The starting design was a 72-residue minibinder, modelled against a filamentous hemagglutinin N-terminal domain-containing protein from Pseudomonadota. The target sequence may represent only one domain of that protein.

Starting design: DKKKKKKIIVFINPRSDDPEENEKLKEYLTKKFRKRGFEPEIRIKGSGDNYENFEENVEEILKLIDEELKKQ

Target: MNTRFNKRIIALLVSTAITAPTLGGELPGGATVAAGNVSIGGNGNAMTVTQKSNTAIVNWNSFSVGQGQSVNFIQPSSSSAILNRVTGSTRSTIAGAVTGNGQVYLINPNGLC

Predicted structure:
Amino acid sequence: MNTRFNKRIIALLVSTAITAPTLGGELPGGATVAAGNVSIGGNGNAMTVTQKSNTAIVNWNSFSVGQGQSVNFIQPSSSSAILNRVTGSTRSTIAGAVTGNGQVYLINPNGLC
Amino acid sequence: DKKKKKKIIVFINPRSDDPEENEKLKEYLTKKFRKRGFEPEIRIKGSGDNYENFEENVEEILKLIDEELKKQ
């Protein structure tokens, strides 16, 4: 009932920033397109990665998908492929959904769960 | 030294509605990536269409991974 209310209180500027990540879970961040043509959009619970080239590489500072969150890859065809590489220092936890219409690869030297 | 294995998650659409074919696909991918020093986890997502160029896409991705690792 008080959802509009909670939006105003969300004040991400509060120094309790550790609690802020719990509001939307965890989604990938810090993307840099290393190859191909990719754009990234969505909202705090659902990320959309739109790939316009047949193959692509995206480097991410972090890549995790929290429970109740999603990352959807929109690719030109079912034979399309994208490589997601974590170049930062965080482990990936894939508890939520990764969806898409082609092949999606994720590498993280820091580990995957 | 166990931490030195490169882990990869592969999210693929199923190749057909035949579970036996999907298991063969998982085995193929596992073999290809293990030969390159990866420990793969294959996750099937959604329903799929035919993958006319699947093997070529795998080889292309492996080539791109090799190129990214050579940036040094």

The binder's first strand ran alongside a target strand, with backbone hydrogen bonds from binder I9 to target L106 and from binder F11 to target V104. Its second helix lay across the neighbouring surface, where I61, L64 and I65 met the target's A81, Y105, I57, L83 and I107, and E68 formed a salt bridge with target R85. The binder loop leading into that helix reached target S78.

All structures and outcomes here were computed, and none was confirmed by experiment. Each trial made a single mutation in the running best and was compared with it.

Trial 1, I61E, was predicted to diminish binding sharply. In the second helix, the isoleucine had rested against target A81 and Y105. The variant could not be placed reliably, so its contacts were unknown, but burying a carboxylate against a methyl group and an aromatic ring would probably be costly. The starting design was retained.

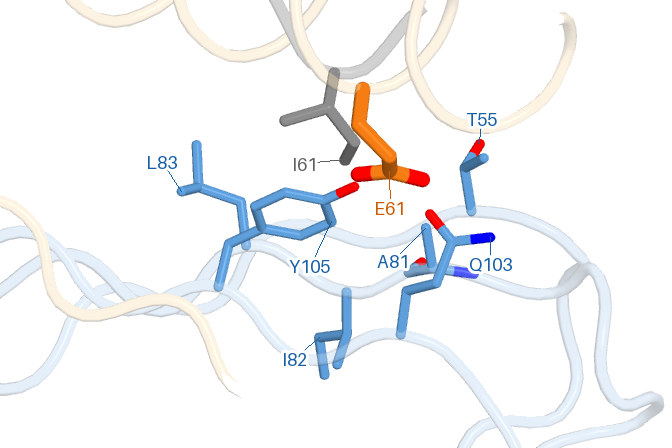
I61E overlaid on the earlier pose, with the old side chain in gray, the new one in orange, and target residues including A81, L83 and Y105 in blue. The close-ups each come from a single predicted structure, whose polar contacts are dashed; a bond that most other predictions lack is treated as absent in the text.

In trial 2, Y51F was predicted to diminish binding. This loop tyrosine had touched target S78, and phenylalanine kept its ring while removing the hydroxyl. A polar tip may have suited the spot, but with the variant's position on the target uncertain, that remained a guess. Y51 stayed.

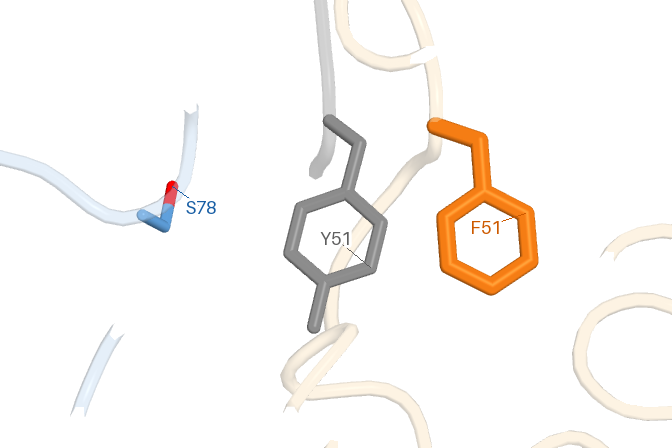
Y51F overlaid on the earlier pose, beside target S78.

Trial 3 introduced E68W, for a large predicted boost in binding. Near the end of the second helix, the glutamate had touched target I57 and paired with R85. Tryptophan gave up the salt bridge and spread over target R85, V86, T87, I107 and P109. The binder settled into a different position, and its E60 and I61 lost touch with target T55 and A81, respectively. A broad indole covering both nonpolar side chains and the arginine was probably worth more than a charge pair competing with water. This variant became the running best.

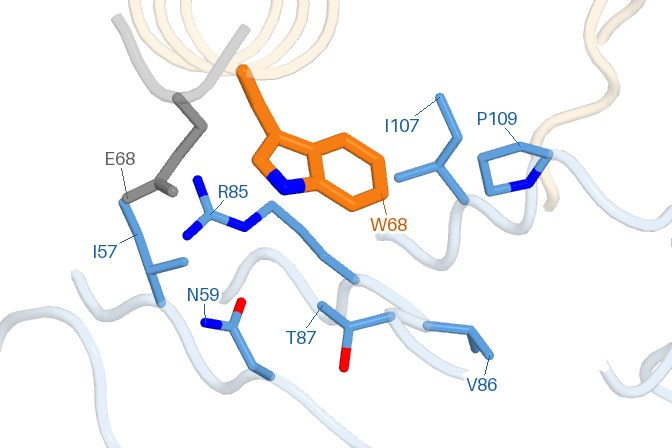
E68W with target I57, R85, V86, T87, I107 and P109.

With N53K, in trial 4, binding was predicted to diminish. Neither asparagine nor lysine made a consistent contact with the target from this loop position. Elsewhere, binder I61 regained target A81, while binder F11 and R43 both let go of target I94. No direct contact explained the result, and the mutation was dropped.

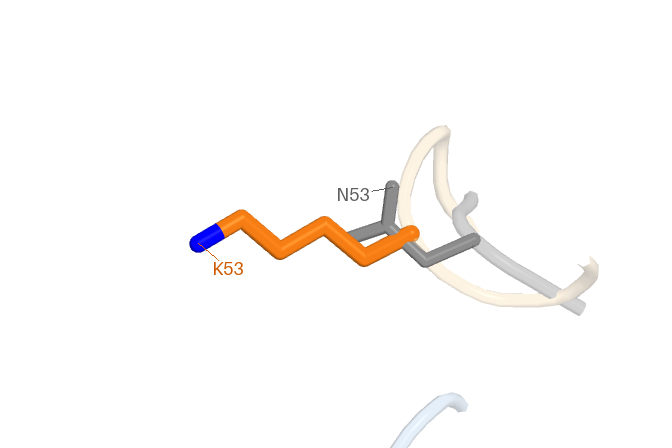
N53K, with no target residue near enough to be drawn.

Trial 5 tested F54I, which was predicted to boost binding. Both side chains leaned on target Q103 from the second helix, so the contact changes lay elsewhere. Binder K45 reached target T99 and hydrogen-bonded to the backbone of G100 and G102, while binder F33, F38 and L64 lost their contacts with target Y105, I107 and I57. The smaller side chain may have let the binder sit closer to the target's glycine-containing turn. F54I joined E68W in the running best.

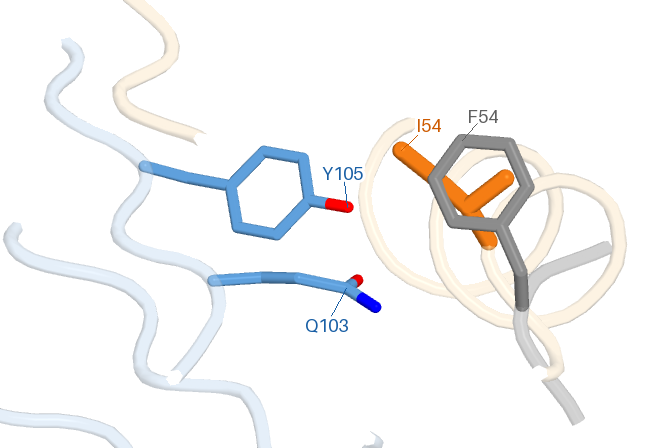
F54I with target Q103 and Y105.

K7E, in trial 6, was predicted to boost binding. On the first strand, the lysine had by then only grazed target I107 and L112. Glutamate lay against L112 and formed a hydrogen bond with its backbone, and binder N53 came into contact with target S79. A carboxylate can accept a hydrogen bond from a backbone NH, which lysine's amine cannot, and this plausibly secured that end of the strand. The mutation was carried forward.

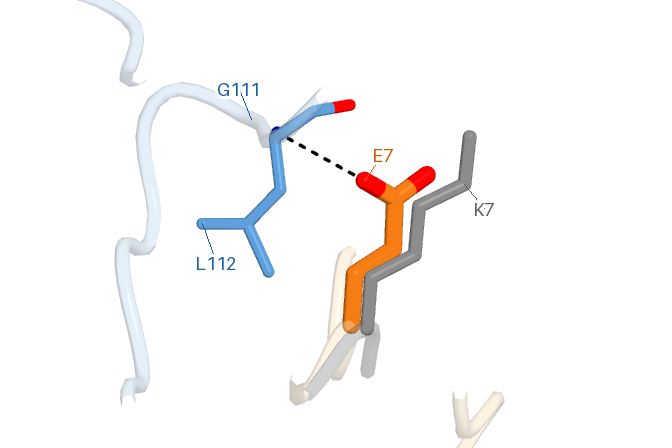
K7E with target G111 and L112.

Trial 7, V58G, left predicted binding essentially unchanged. The valine, in the second helix, had sat against target Y105, and glycine replaced that contact with a hydrogen bond from its backbone to the same residue. The new bond may have offset the lost nonpolar contact and glycine's usual cost to a helix. The running best kept V58.

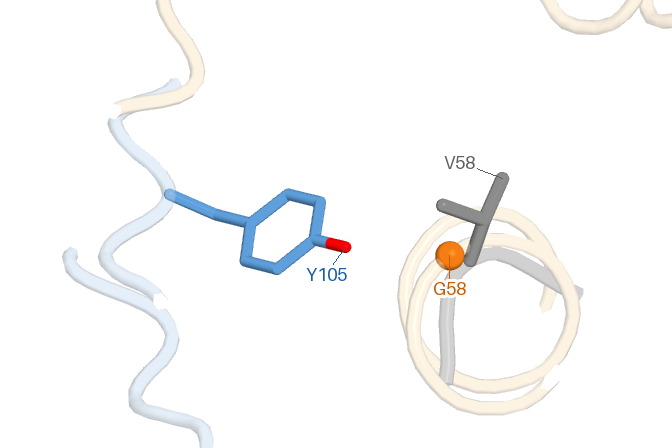
V58G beside target Y105.

For N13L, in trial 8, the prediction was diminished binding. From the loop after the first strand, the asparagine had hydrogen-bonded to the backbone of target G100. Leucine touched G100 and N101 but had no polar group to offer them. Binder K45 also lost its hold on target T99, G100 and G102, although binder I9 and F33 gained contacts with target L106 and Y105. The turn's backbone appeared to need a hydrogen-bonding partner, and N13 was kept.

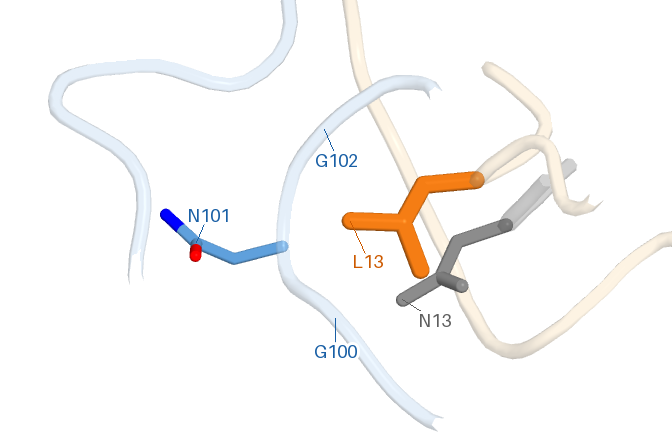
N13L with target G100, N101 and G102.

Trial 9 made N57Y and was predicted to diminish binding. This asparagine in the second helix had hydrogen-bonded to target Q103 and the backbone of S79. Tyrosine kept a bond to S79, added one to target N54, and lay against S79, A81 and Q103. However, the hydrogen bond to Q103 disappeared, and binder N53 and V58 came away from target S79 and Y105. The ring may have gained its own contacts by holding its neighbours off the surface. It was not adopted.

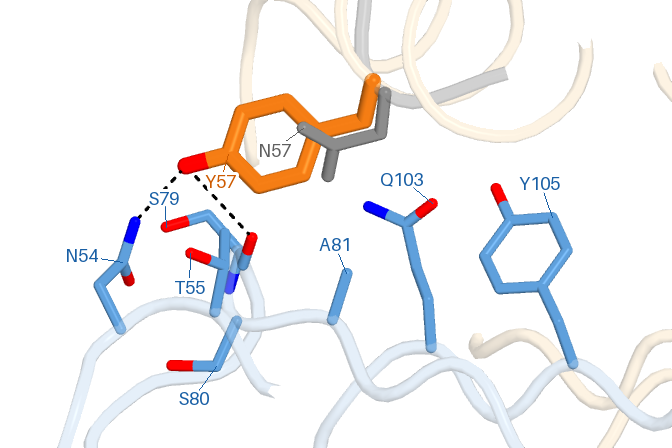
N57Y with target N54, S79, A81, Q103 and Y105.

In trial 10, N50H made no appreciable difference to predicted binding. The loop asparagine had touched target S78 and G102 and made hydrogen bonds with G102 and Q103, whereas histidine merely brushed S78. Binder I9 gained a contact with target L106. Either that compensated, or the asparagine's bonds had contributed little. The running best was unchanged.

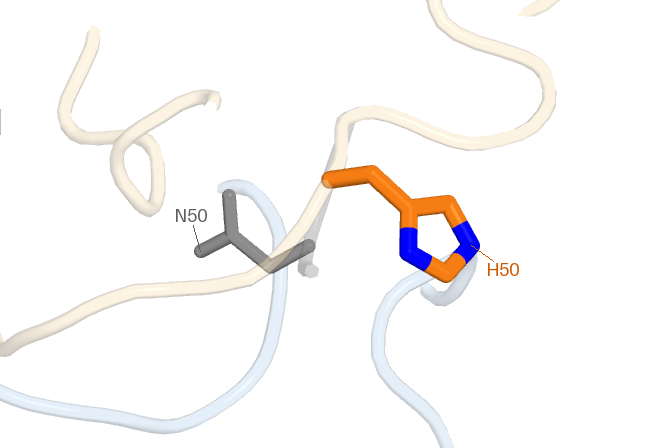
N50H, with the old binder overlaid on the new pose and no target residue near enough to be drawn.

Trial 11, F11M, was predicted to boost binding. On the first strand, phenylalanine had filled a spot bordered by target I94, V98 and V104. Methionine exchanged I94 for T99, kept V98 and V104, and preserved the backbone pairing with V104. Binder I8 moved from target Y105 to I107, and binder I9 and N13 gained target L106 and G102, while binder K45 lost its contact with T99 and its bond to G100. A flexible nonpolar side chain may have let the paired strands fit together better than a rigid ring had. F11M entered the running best.

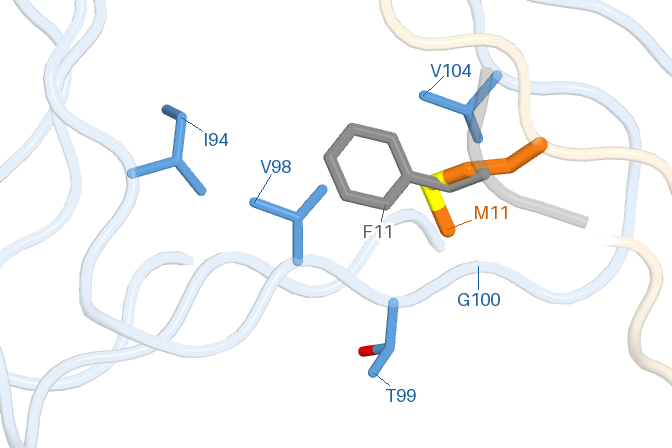
F11M with target I94, V98, T99, G100 and V104.

L64Q, in trial 12, was predicted to diminish binding. The leucine in the second helix had only skimmed target I57 and L83, and glutamine made firmer contact with I57. That brought a polar amide against a nonpolar side chain, probably a poor match. Farther away, binder D49 still touched target S78 but lost its hydrogen bonds to it, and binder N13 lost its backbone bond to target Q103. The leucine was retained.

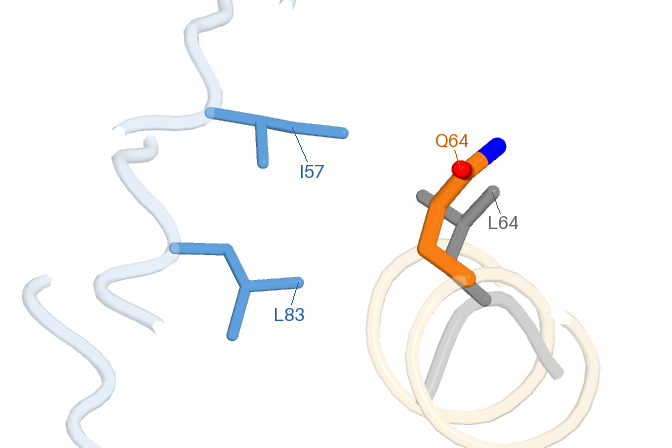
L64Q with target I57 and L83.

Trial 13 introduced D49V, and predicted binding diminished greatly. The loop aspartate had hydrogen-bonded to target S78 through both its side chain and its backbone, while valine made only a glancing contact. Binder N50 also left S78, and binder N13 lost its interactions with target G102 and Q103. The pairing of a carboxylate with the serine seemed to anchor this loop, a job that a branched hydrocarbon could not do. D49 stayed in place.

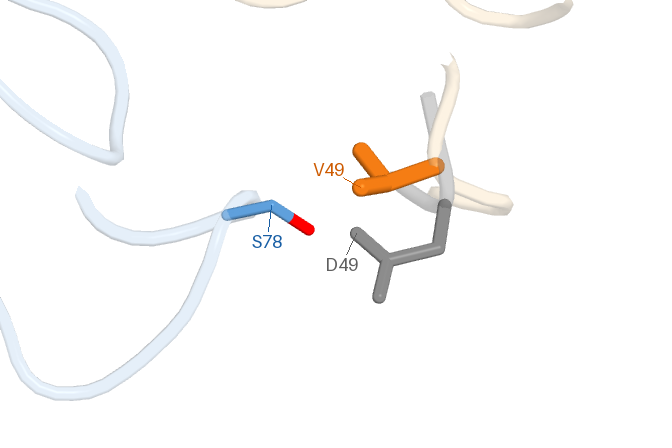
D49V beside target S78.

With E7A, trial 14 gave a steep predicted drop in binding. The glutamate's hydrogen bond to the backbone of target L112 was lost. Alanine touched target G111 and L112 and paired its own backbone with N108, but the binder moved as a whole. Its K4 and K6 picked up target N110 and P109, while its N13 traded its contacts with the target's turn for a bond to the G102 backbone. Since both lysine and alanine fared worse than glutamate, the benefit at position 7 probably came from the carboxylate itself, beyond the removal of a positive charge. E7 was kept.

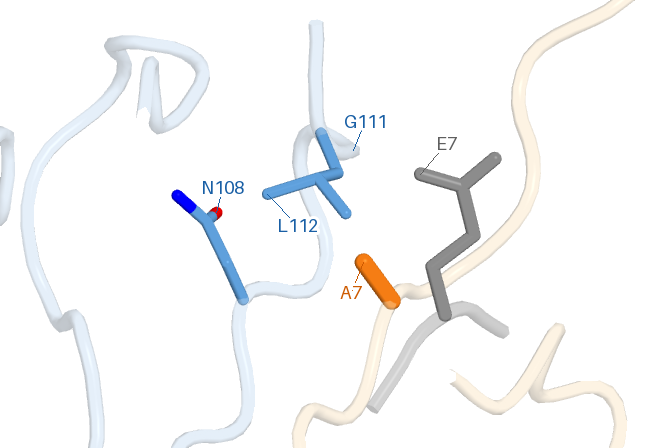
E7A with target N108, G111 and L112.

Trial 15, I65F, was predicted to diminish binding substantially. From the second helix, isoleucine had nestled against target L83, and phenylalanine reached both L83 and I107. The binder was displaced, however, and its I9, M11 and N13 lost interactions with target L106, V104 and N101. The ring was probably too bulky for this spot and disturbed the fit along the first strand. The mutation was discarded.

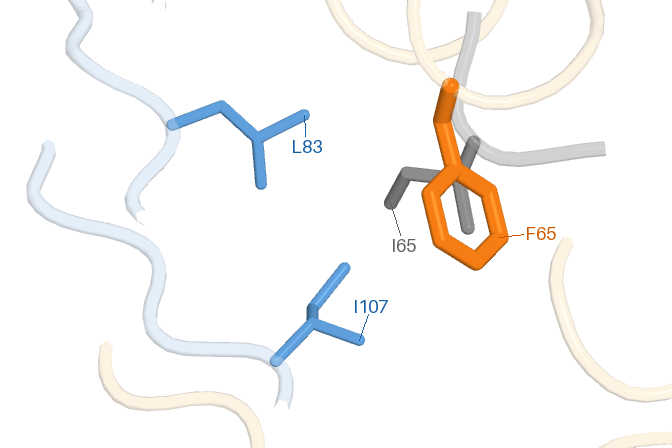
I65F with target L83 and I107.

In trial 16, N50P was predicted to diminish binding. In the running best, the loop asparagine touched target S78 and S79 and hydrogen-bonded to Q103. Proline was left with a bond from its backbone to S78. Amid other rearrangements, binder N13 lost its interactions with target G102 and Q103. Histidine had given up most of the asparagine's contacts without a penalty, so proline's constraint on the loop backbone was the likelier cause. N50 remained.

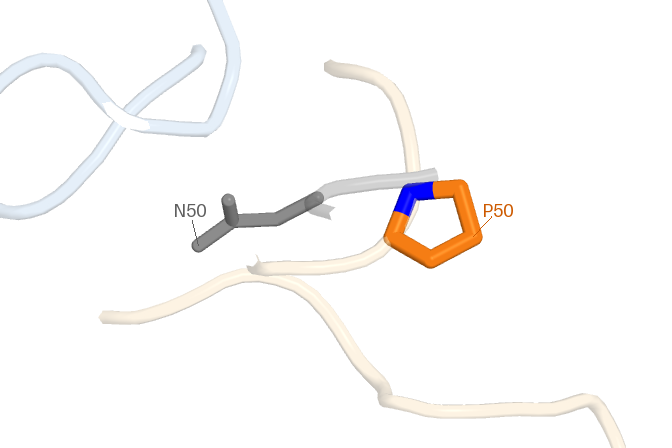
N50P, with the old binder overlaid on the new pose and no target residue near enough to be drawn.

For N13D, in trial 17, predicted binding was severely diminished. The asparagine had hydrogen-bonded to the backbone of target N101, touched G102, and bonded to Q103 through its own backbone. In a repositioned complex, aspartate instead met the target's K7, R8 and I9, near the start of that chain. Binder M11 lost its side-chain contact with target V104, and binder D49 lost its bonds to target S78. Neither aspartate nor leucine has a side chain that can donate a hydrogen bond to a backbone carbonyl, which could explain why both fell short of asparagine. Aspartate's charge may have added to the cost, and N13 was retained.

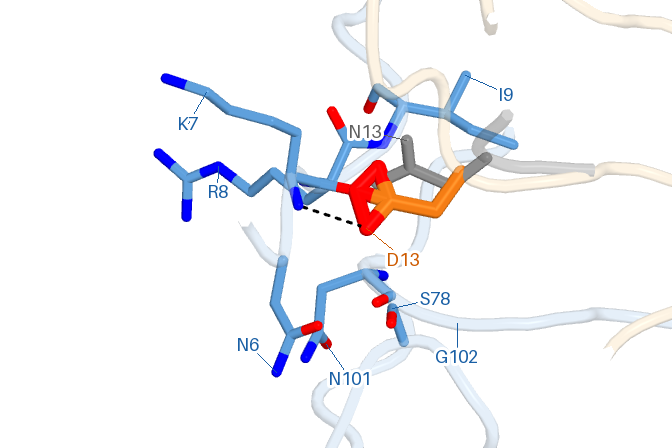
N13D, with the old binder overlaid on the new pose, showing target K7, R8, I9, N101 and G102.

Trial 18, R43E, had no clear effect on predicted binding. On the second strand, the arginine had only lightly touched target V98, and glutamate made no lasting contact. Binder K5 gained a contact with target G111. The tolerance of a charge reversal suggested that position 43 had become peripheral to the interface. The mutation was not carried forward.

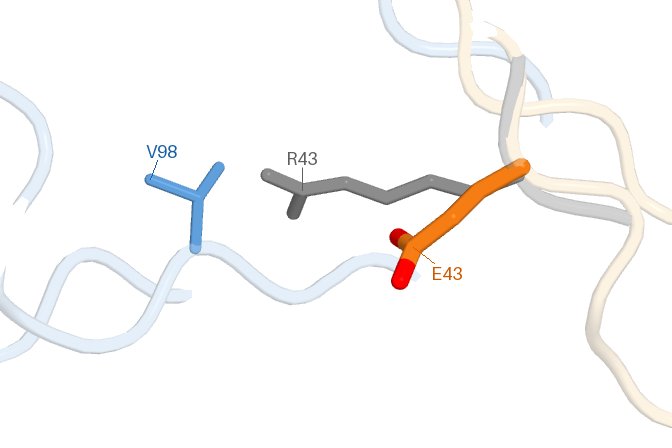
R43E beside target V98.

The best design overall was the one from trial 11, carrying K7E+F11M+F54I+E68W. Its modelled interface was confidently placed, and it was predicted to bind far better than the starting design.

Final design: DKKKKKEIIVMINPRSDDPEENEKLKEYLTKKFRKRGFEPEIRIKGSGDNYENIEENVEEILKLIDEWLKKQ

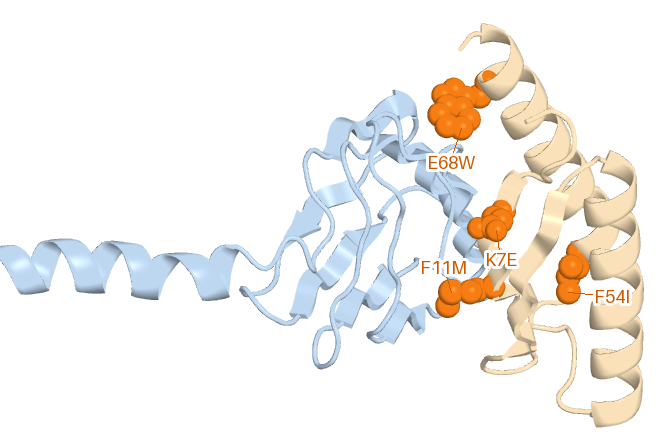
The final complex, with the target in pale blue, the binder in pale orange, and the side chains that differ from the start as orange spheres.

Taken together, the predictions favored a binder strand paired with the backbone of target V104 and L106, with a polar anchor near each end. Glutamate at binder position 7 bonded to the backbone of target L112, and asparagine at 13 engaged the turn around N101. Between them, methionine at 11 suited target V98, T99 and V104 better than phenylalanine. In the loop before the second helix, aspartate at 49 held target S78, and tyrosine was preferred to phenylalanine at 51.

Along the second helix, the predictions favored nonpolar side chains sized to their sites: isoleucine at 61 against target Y105, leucine at 64, isoleucine at 65 against L83, and above all tryptophan at 68 across R85, V86, I107 and P109. Isoleucine also outperformed phenylalanine at 54, perhaps indirectly. The substitutions tried at 43 and 58, and histidine at 50, mattered little. The predictions argued against replacing the anchors at 7, 13 and 49, placing a charge at 61 or an amide at 64, and putting proline at 50 or lysine at 53. They also disfavored aromatic bulk at 57 or 65, where new local contacts came with losses elsewhere in the interface.